Designing a nanobody against a DUF1858 domain

The binder covers a largely helical surface of a DUF1858 domain-containing protein from Anaerolineae, where acidic and hydrophobic side chains lie beside the N-terminal loop. All structures and binding outcomes here are computed, not measured.

Target sequence: MNMDPILRSNWTVSDVMSNYPETIPYFLKLKTSCAGCYLARFCTLEDVARVYELLLQDLLGDLDVVVRSSRK

Starting nanobody (VHH) sequence: QVQLQESGGGLVQAGGSLRLSCAASGTISSINLMGWYRQAPGKERELVASILRIGLPTYADSVKGRFTISRDNAKNTVYLQMNSLKPEDTAVYYCAVIRVDYSGGPSYYEYWGQGTQVTVSS

Structure prediction before any mutation:
């Protein structure tokens, strides 16, 4: 089923965590390089995908699942 | 379309162990979440454990410390190692997977296995 987007690829990690705190463990699992690196506050989801060599669509899908499964 | 093949269920004595497996096949791109749900007679289906692509697991409180979920992304297979089994763990265990396709906006695809019986005798 098609769903309305709840995430944008140009949001920063800070934006995502602030709007959806349930995503915090996900970013911690990624070894928190964005949280611990110089640009963590300004890293977009596109940057995270590039740095961690993830497909952007997979990253967005993972975060979407985290958010939607937490809110039932 | 995705097909799920579950294995590893059966009858075991209390205190024993079982290992469930569920392999996803078919037209598969990346699977975001894989997991196990269970349903005992007269009860609602409940999450047992799930695991995201990056290896981040979630467990029901009733199974923490006894069950371990893992996945092999190369084989699109999820495993549930069930130790220290109790009669209360008796249920039909269902494999479930979620794939989210973001290429045109999010589309959710949810697939369920047929279930495998786990019976723990006292």
């Amino acid at each position: 089923m098609n769903m309305d987007p709840i995430l944008r690829s140009n949001w920063t990690v800070s934006d995502v965590m602030s709007n959806y705190p349930e995503t915090i463990p996900y970013f911690l699992k990624l070894k928190t390089s964005c949280a611990g690196c110089y640009l963590a506050r300004f890293c977009t989801l596109e940057d995270v995908a590039r740095v961690y060599e993830l497909l952007l669509q997979d990253l967005l899908g993972d975060l979407d699942v985290v958010v939607r499964s937490s809110r039932k | 379309q995705v097909q799920l093949q579950e294995s590893g269920g059966g009858l075991v004595q209390a205190g024993g162990s079982l290992r469930l497996s569920c392999a996803a096949s078919g037209t598969i791109s990346s699977i975001n979440l894989m997991g196990w749900y269970r349903q005992a007679p007269g009860k609602e289906r409940e999450l047992v454990a799930s695991i995201l692509r990056i290896g981040l697991p979630t467990y029901a409180d009733s199974v923490k410390g006894r069950f371990t979920i893992s996945r092999d992304n190369a084989k699109n297979t999820v495993y549930l190692q069930m130790n220290s089994l109790k009669p209360e763990d008796t249920a039909v265990y269902y494999c479930a997977v979620i794939r989210v396709d973001y290429s045109g906006g999010p589309s959710y695809y949810e697939y369920w296995g047929q279930g495998t019986q786990v019976t723990v005798s006292s």

Numbering is sequential along each chain, with no antibody scheme. Each trial mutates the current lead, the best binder so far, beginning with the starting design.

Problem 1. What is the binding outcome of P106→H in CDR3?

Solution. Binding is predicted to be about unchanged. Histidine keeps proline's backbone hydrogen bond to target M3 and its contact with P5, but no longer packs against M3 or D4. The preserved backbone pairing may explain the tolerance. The starting design remains the current lead.

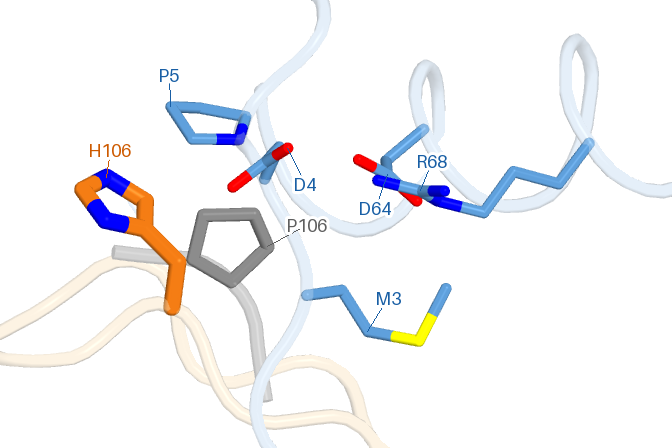
P106→H near target M3, D4 and P5, with the old side chain gray, the new one orange and target residues blue. In every panel, a dashed line is a polar contact in that particular model; the text follows the consensus of the predictions, so the two can differ.

Problem 2. How would you describe the impact of S30→K in CDR1 with V100→S and Y102→F in CDR3?

Solution. Negative, most likely. K30 forms a salt bridge with target D58, and S100 a hydrogen bond with D64. However, phenylalanine lacks tyrosine's hydroxyl, and position 102 loses its bond to target D64 and its packing on Q57 and G61. Binder R53 also loses its bridge to target D58, and binder P106 lets go of target M3. No single mutation can be blamed, and none is kept.

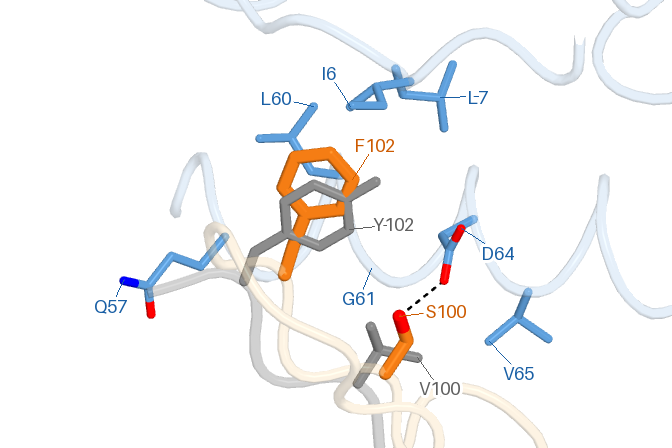
Y102→F and V100→S near target Q57, L60, G61 and D64.

Problem 3. What is the binding consequence of S30→A alone?

Solution. Essentially unaltered binding is expected. Serine and alanine both only graze target D58. Binder R53 loses its salt bridge to that aspartate, apparently at little cost. The current lead stands.

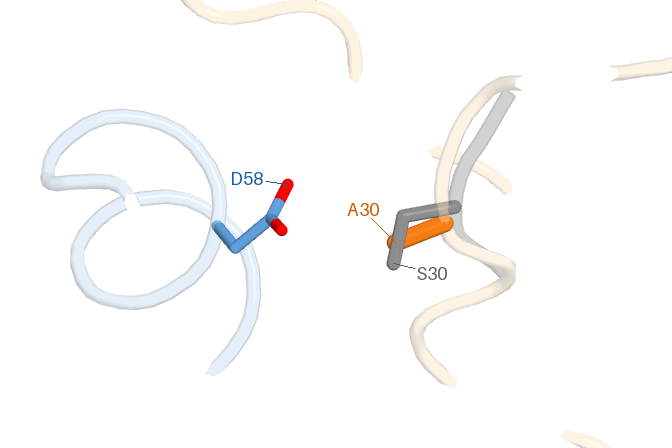
S30→A beside target D58.

Problem 4. How would L33→V, R53→K and Y108→F, one in each CDR, change engagement with the target?

Solution. They greatly weaken predicted engagement. Beforehand, binder L33 rests on target V65, R53 forms salt bridges with target D58 and D62, and Y108 hydrogen-bonds to target D64. The mutations look conservative, yet they shorten a hydrophobic side chain, remove a guanidinium group and delete a hydroxyl. The variant cannot be placed reliably on the target, so its contacts offer no explanation. It is discarded.

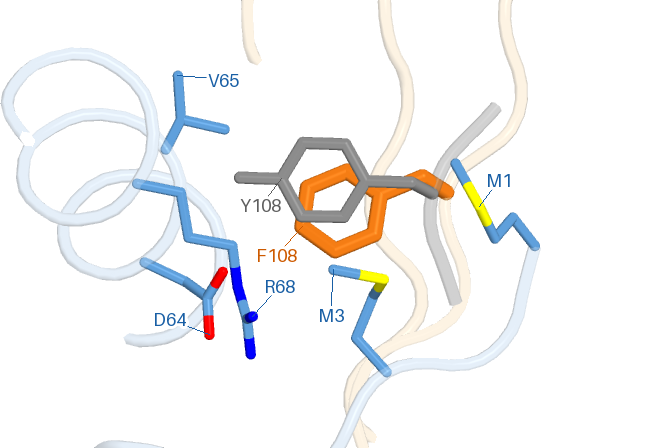
Y108→F with target M1, M3, D64, V65 and R68.

Problem 5. Could you say whether S30→L is a favourable change?

Solution. No, it is predicted to be unfavourable. Leucine presses against target D58, which serine hardly reaches, and binder R53 loses both its salt bridge and its packing there. Alanine loses the bridge harmlessly, so the likelier problem is hydrophobic bulk beside a carboxylate. S30 stays.

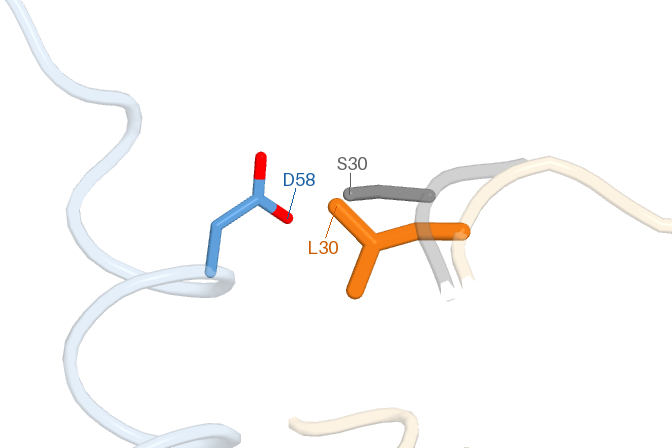
S30→L beside target D58.

Problem 6. What does V100→Y do to binding?

Solution. It impairs modelled binding. Tyrosine keeps valine's contact with target G61 and adds packing and a hydrogen bond at D64. Meanwhile, binder Y102 stops packing on target D64, and binder P106 withdraws from target M3 and D4. The large ring may disturb the rest of CDR3, and V100 is retained.

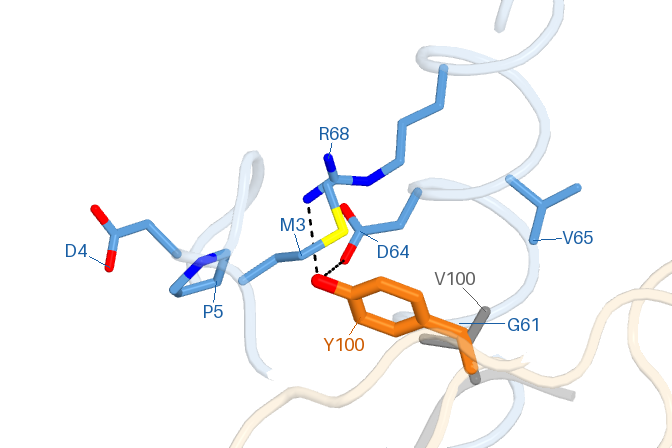
V100→Y among target M3, D4, G61 and D64.

Problem 7. How would you characterise the outcome of G55→W in CDR2?

Solution. Impaired binding is predicted. Like glycine, tryptophan only brushes target K29, so its large hydrophobic ring finds little use. Binder V100 gains contact with target V65, but the contacts do not explain the decline. G55 stays.

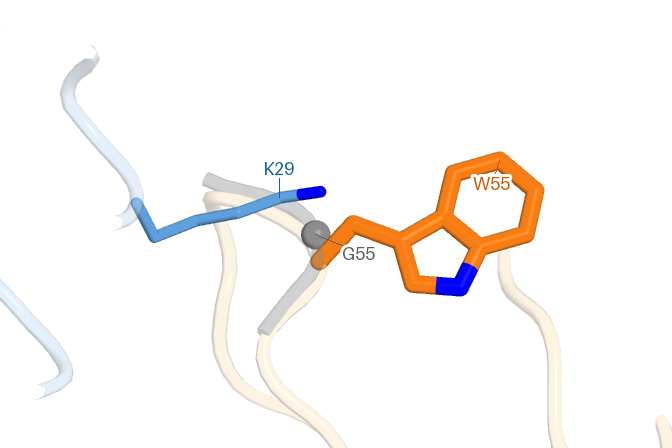
G55→W near target K29.

Problem 8. What impact does G55→E have?

Solution. Negligible, most likely. Glutamate could in principle pair with target K29, but it makes only glancing contact, as glycine does. Opposite charges nearby do not guarantee a salt bridge. The current lead is unchanged.

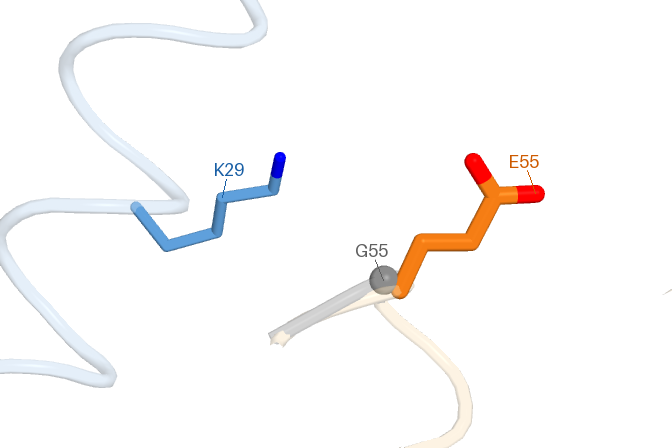
G55→E near target K29.

Problem 9. How would you summarise the consequence of P106→V?

Solution. Enhanced binding is expected. Valine preserves the backbone bond to target M3 and packs against M3 and P5, giving up D4. Binder Y102 now reaches target P5 and hydrogen-bonds to the backbone of I6. Valine favours an extended backbone and, unlike histidine, keeps the packing on M3, which may help CDR3 lie along the target's N-terminal loop. This variant becomes the current lead.

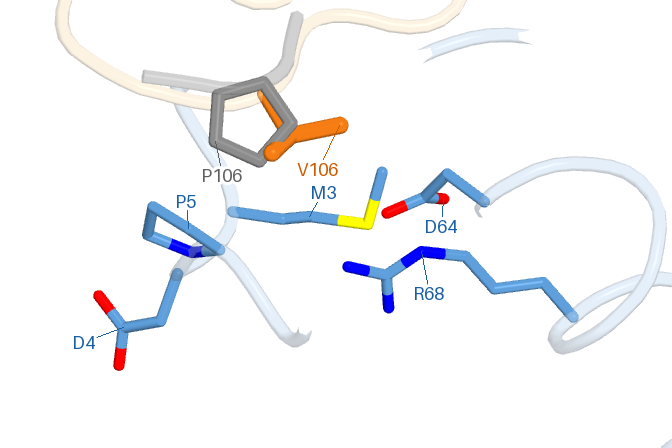
P106→V against target M3, D4 and P5.

Problem 10. How would L56→Y in CDR2 change engagement?

Solution. It weakens computed engagement. Leucine lies against target P25, Y26 and K29, whereas tyrosine misses Y26. The flat ring may fit less well in this setting, despite small gains by binder L52 and R53. The current lead keeps L56.

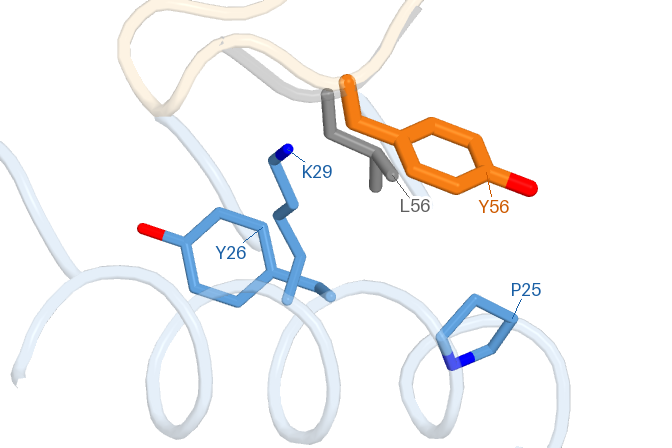
L56→Y beside target P25, Y26 and K29.

Problem 11. Is L56→Y together with S107→T and Y108→R in CDR3 a favourable change?

Solution. Yes, it is predicted to be favourable. Y56 again misses target Y26, and T107 keeps serine's hydrogen bond to target N2. R108 gives up tyrosine's contacts with target D64, V65 and R68, but stays against M3 and pairs its backbone with M1. Binder N32 gains a bond to the backbone of target D58, while binder R53 loses its bridge to D58. Since L56→Y alone is unfavourable, the gain probably involves the CDR3 mutations, though neither is isolated. All three enter the current lead.

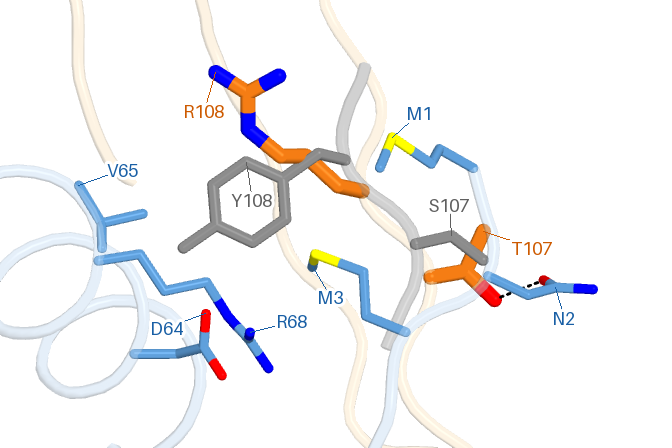
Y108→R and S107→T near target M1, N2, M3 and D64.

Problem 12. What does R53→T in CDR2 do to binding?

Solution. It enhances predicted binding. Threonine replaces arginine's salt bridge to target D62 with hydrogen bonds from its side chain and backbone, and still touches D58. Binder L52 gains target D62 and V65, and binder I54 reaches target L54. A short polar residue may let CDR2 settle closer while still satisfying the aspartate. T53 joins the current lead.

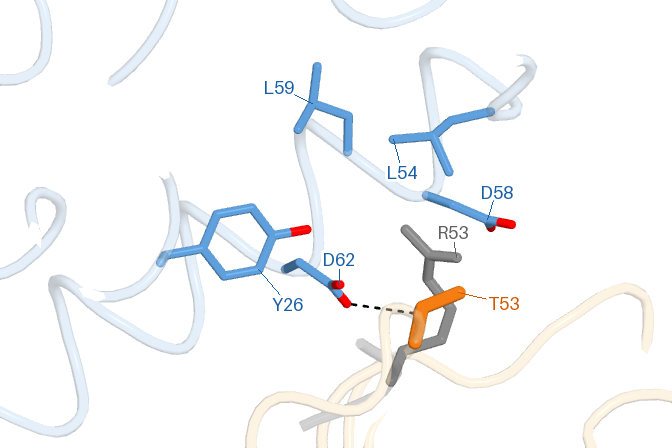
R53→T among target Y26, L54, D58 and D62.

Problem 13. What is the outcome of G55→W, Y56→E and Y102→L together?

Solution. Severely impaired binding is predicted. W55 now lodges against target Y26, L30, L59, D62 and L63, but E56 abandons tyrosine's packing on target P25, Y26 and K29. L102 retains only target L60, losing the hydrogen bonds to I6, Q57 and D64. Binder S30 and N32 also lose their bonds to target D58. These losses seem to outweigh the tryptophan's new contacts, although blame cannot be divided. None of the mutations is kept.

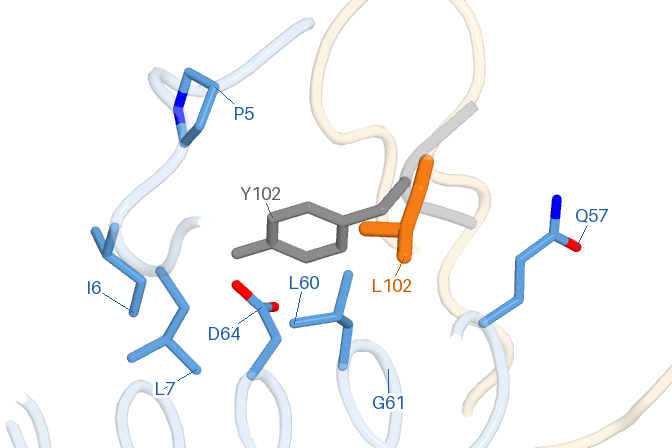
Y102→L near target I6, L7, Q57, L60 and D64.

Problem 14. How would you describe the impact of V100→T, Y102→W and S103→K, all in CDR3?

Solution. Strongly negative, most likely. T100 gains a backbone bond to target Q57 but loses valine's packing on D64. W102 lies along the target helix, without tyrosine's hydrogen bonds or its reach to I6 and L7. K103 finds no lasting partner, where serine just skims target Q57. Losing Y102 is a plausible cause, but it is not tested alone. The current lead stands.

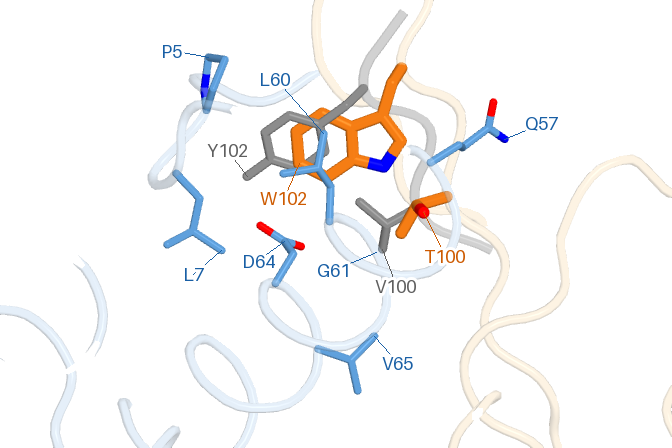
Y102→W and V100→T near target L7, Q57, L60, G61 and D64.

Problem 15. What is the binding consequence of V100→F?

Solution. Greatly reduced binding is expected. Phenylalanine extends valine's packing on target G61 and D64 to V65 and R68. Yet binder Y102 loses target I6 and L7, bonding to the helix backbone instead, and binder N32 loses its bond to target D62. As with tyrosine here, a ring appears to displace useful neighbours. V100 stays.

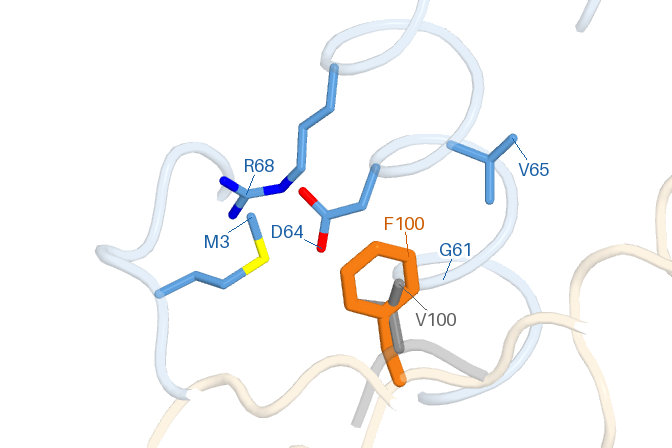
V100→F against target G61, D64, V65 and R68.

Problem 16. How would T53→R, Y56→L and R108→Y change engagement?

Solution. They weaken modelled engagement. These reversions restore R53's salt bridges to target D58 and D62, and Y108's contacts with target D64, V65 and R68, while L56 covers the same residues as tyrosine. Lost are T53's hydrogen bonds to target D62, R108's backbone pairing with target M1, and binder I54's contact with target L54. The result agrees with the earlier preference for T53, without isolating it. The reversions are dropped.

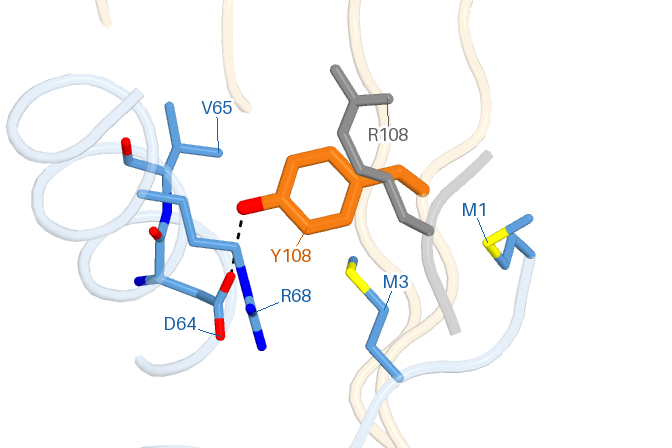
R108→Y near target M1, M3, D64, V65 and R68.

The best design overall comes from trial 12 and carries R53→T, L56→Y, P106→V, S107→T and Y108→R. Its interface is modelled confidently, and it is predicted to bind far better than the starting design.

Final sequence: QVQLQESGGGLVQAGGSLRLSCAASGTISSINLMGWYRQAPGKERELVASILTIGYPTYADSVKGRFTISRDNAKNTVYLQMNSLKPEDTAVYYCAVIRVDYSGGVTRYEYWGQGTQVTVSS

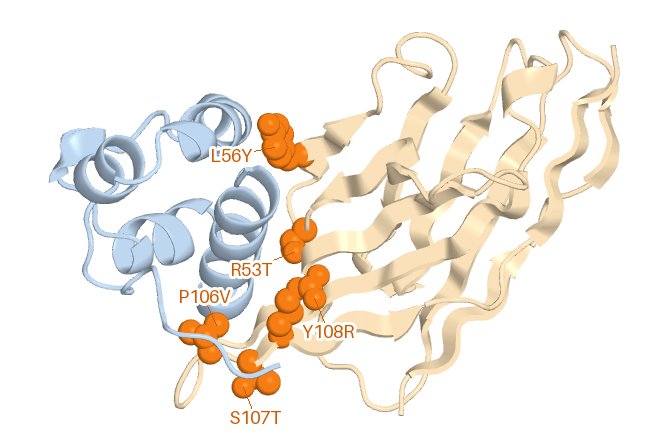
The final complex, with the target pale blue, the binder pale orange and side chains that differ from the start shown as orange spheres.

The predictions favour a binder that grips both the target's helices and its N-terminal loop. At target D58 and D62, they favour short hydrogen-bonding side chains, supplied by binder S30, N32 and T53, with threonine preferred to a salt-bridging arginine. Binder L33, L52, I54 and Y56 provide hydrophobic cover for target P25, Y26, L30 and V65, although tyrosine at 56 appears in an improved design only alongside other mutations.

In CDR3, the predictions favour compact valine at 100 and tyrosine at 102, which links target I6 and L7 to Q57, L60 and D64. Every variant replacing that tyrosine fares worse, though each carries other mutations. Binder V106, T107 and R108 follow target M1 to P5, largely through backbone pairing and packing on M3. The changes to avoid are aromatic rings at binder position 100, leucine at 30 and tryptophan at 55. Added contacts tend not to improve predicted binding when they pull neighbouring residues away from their partners.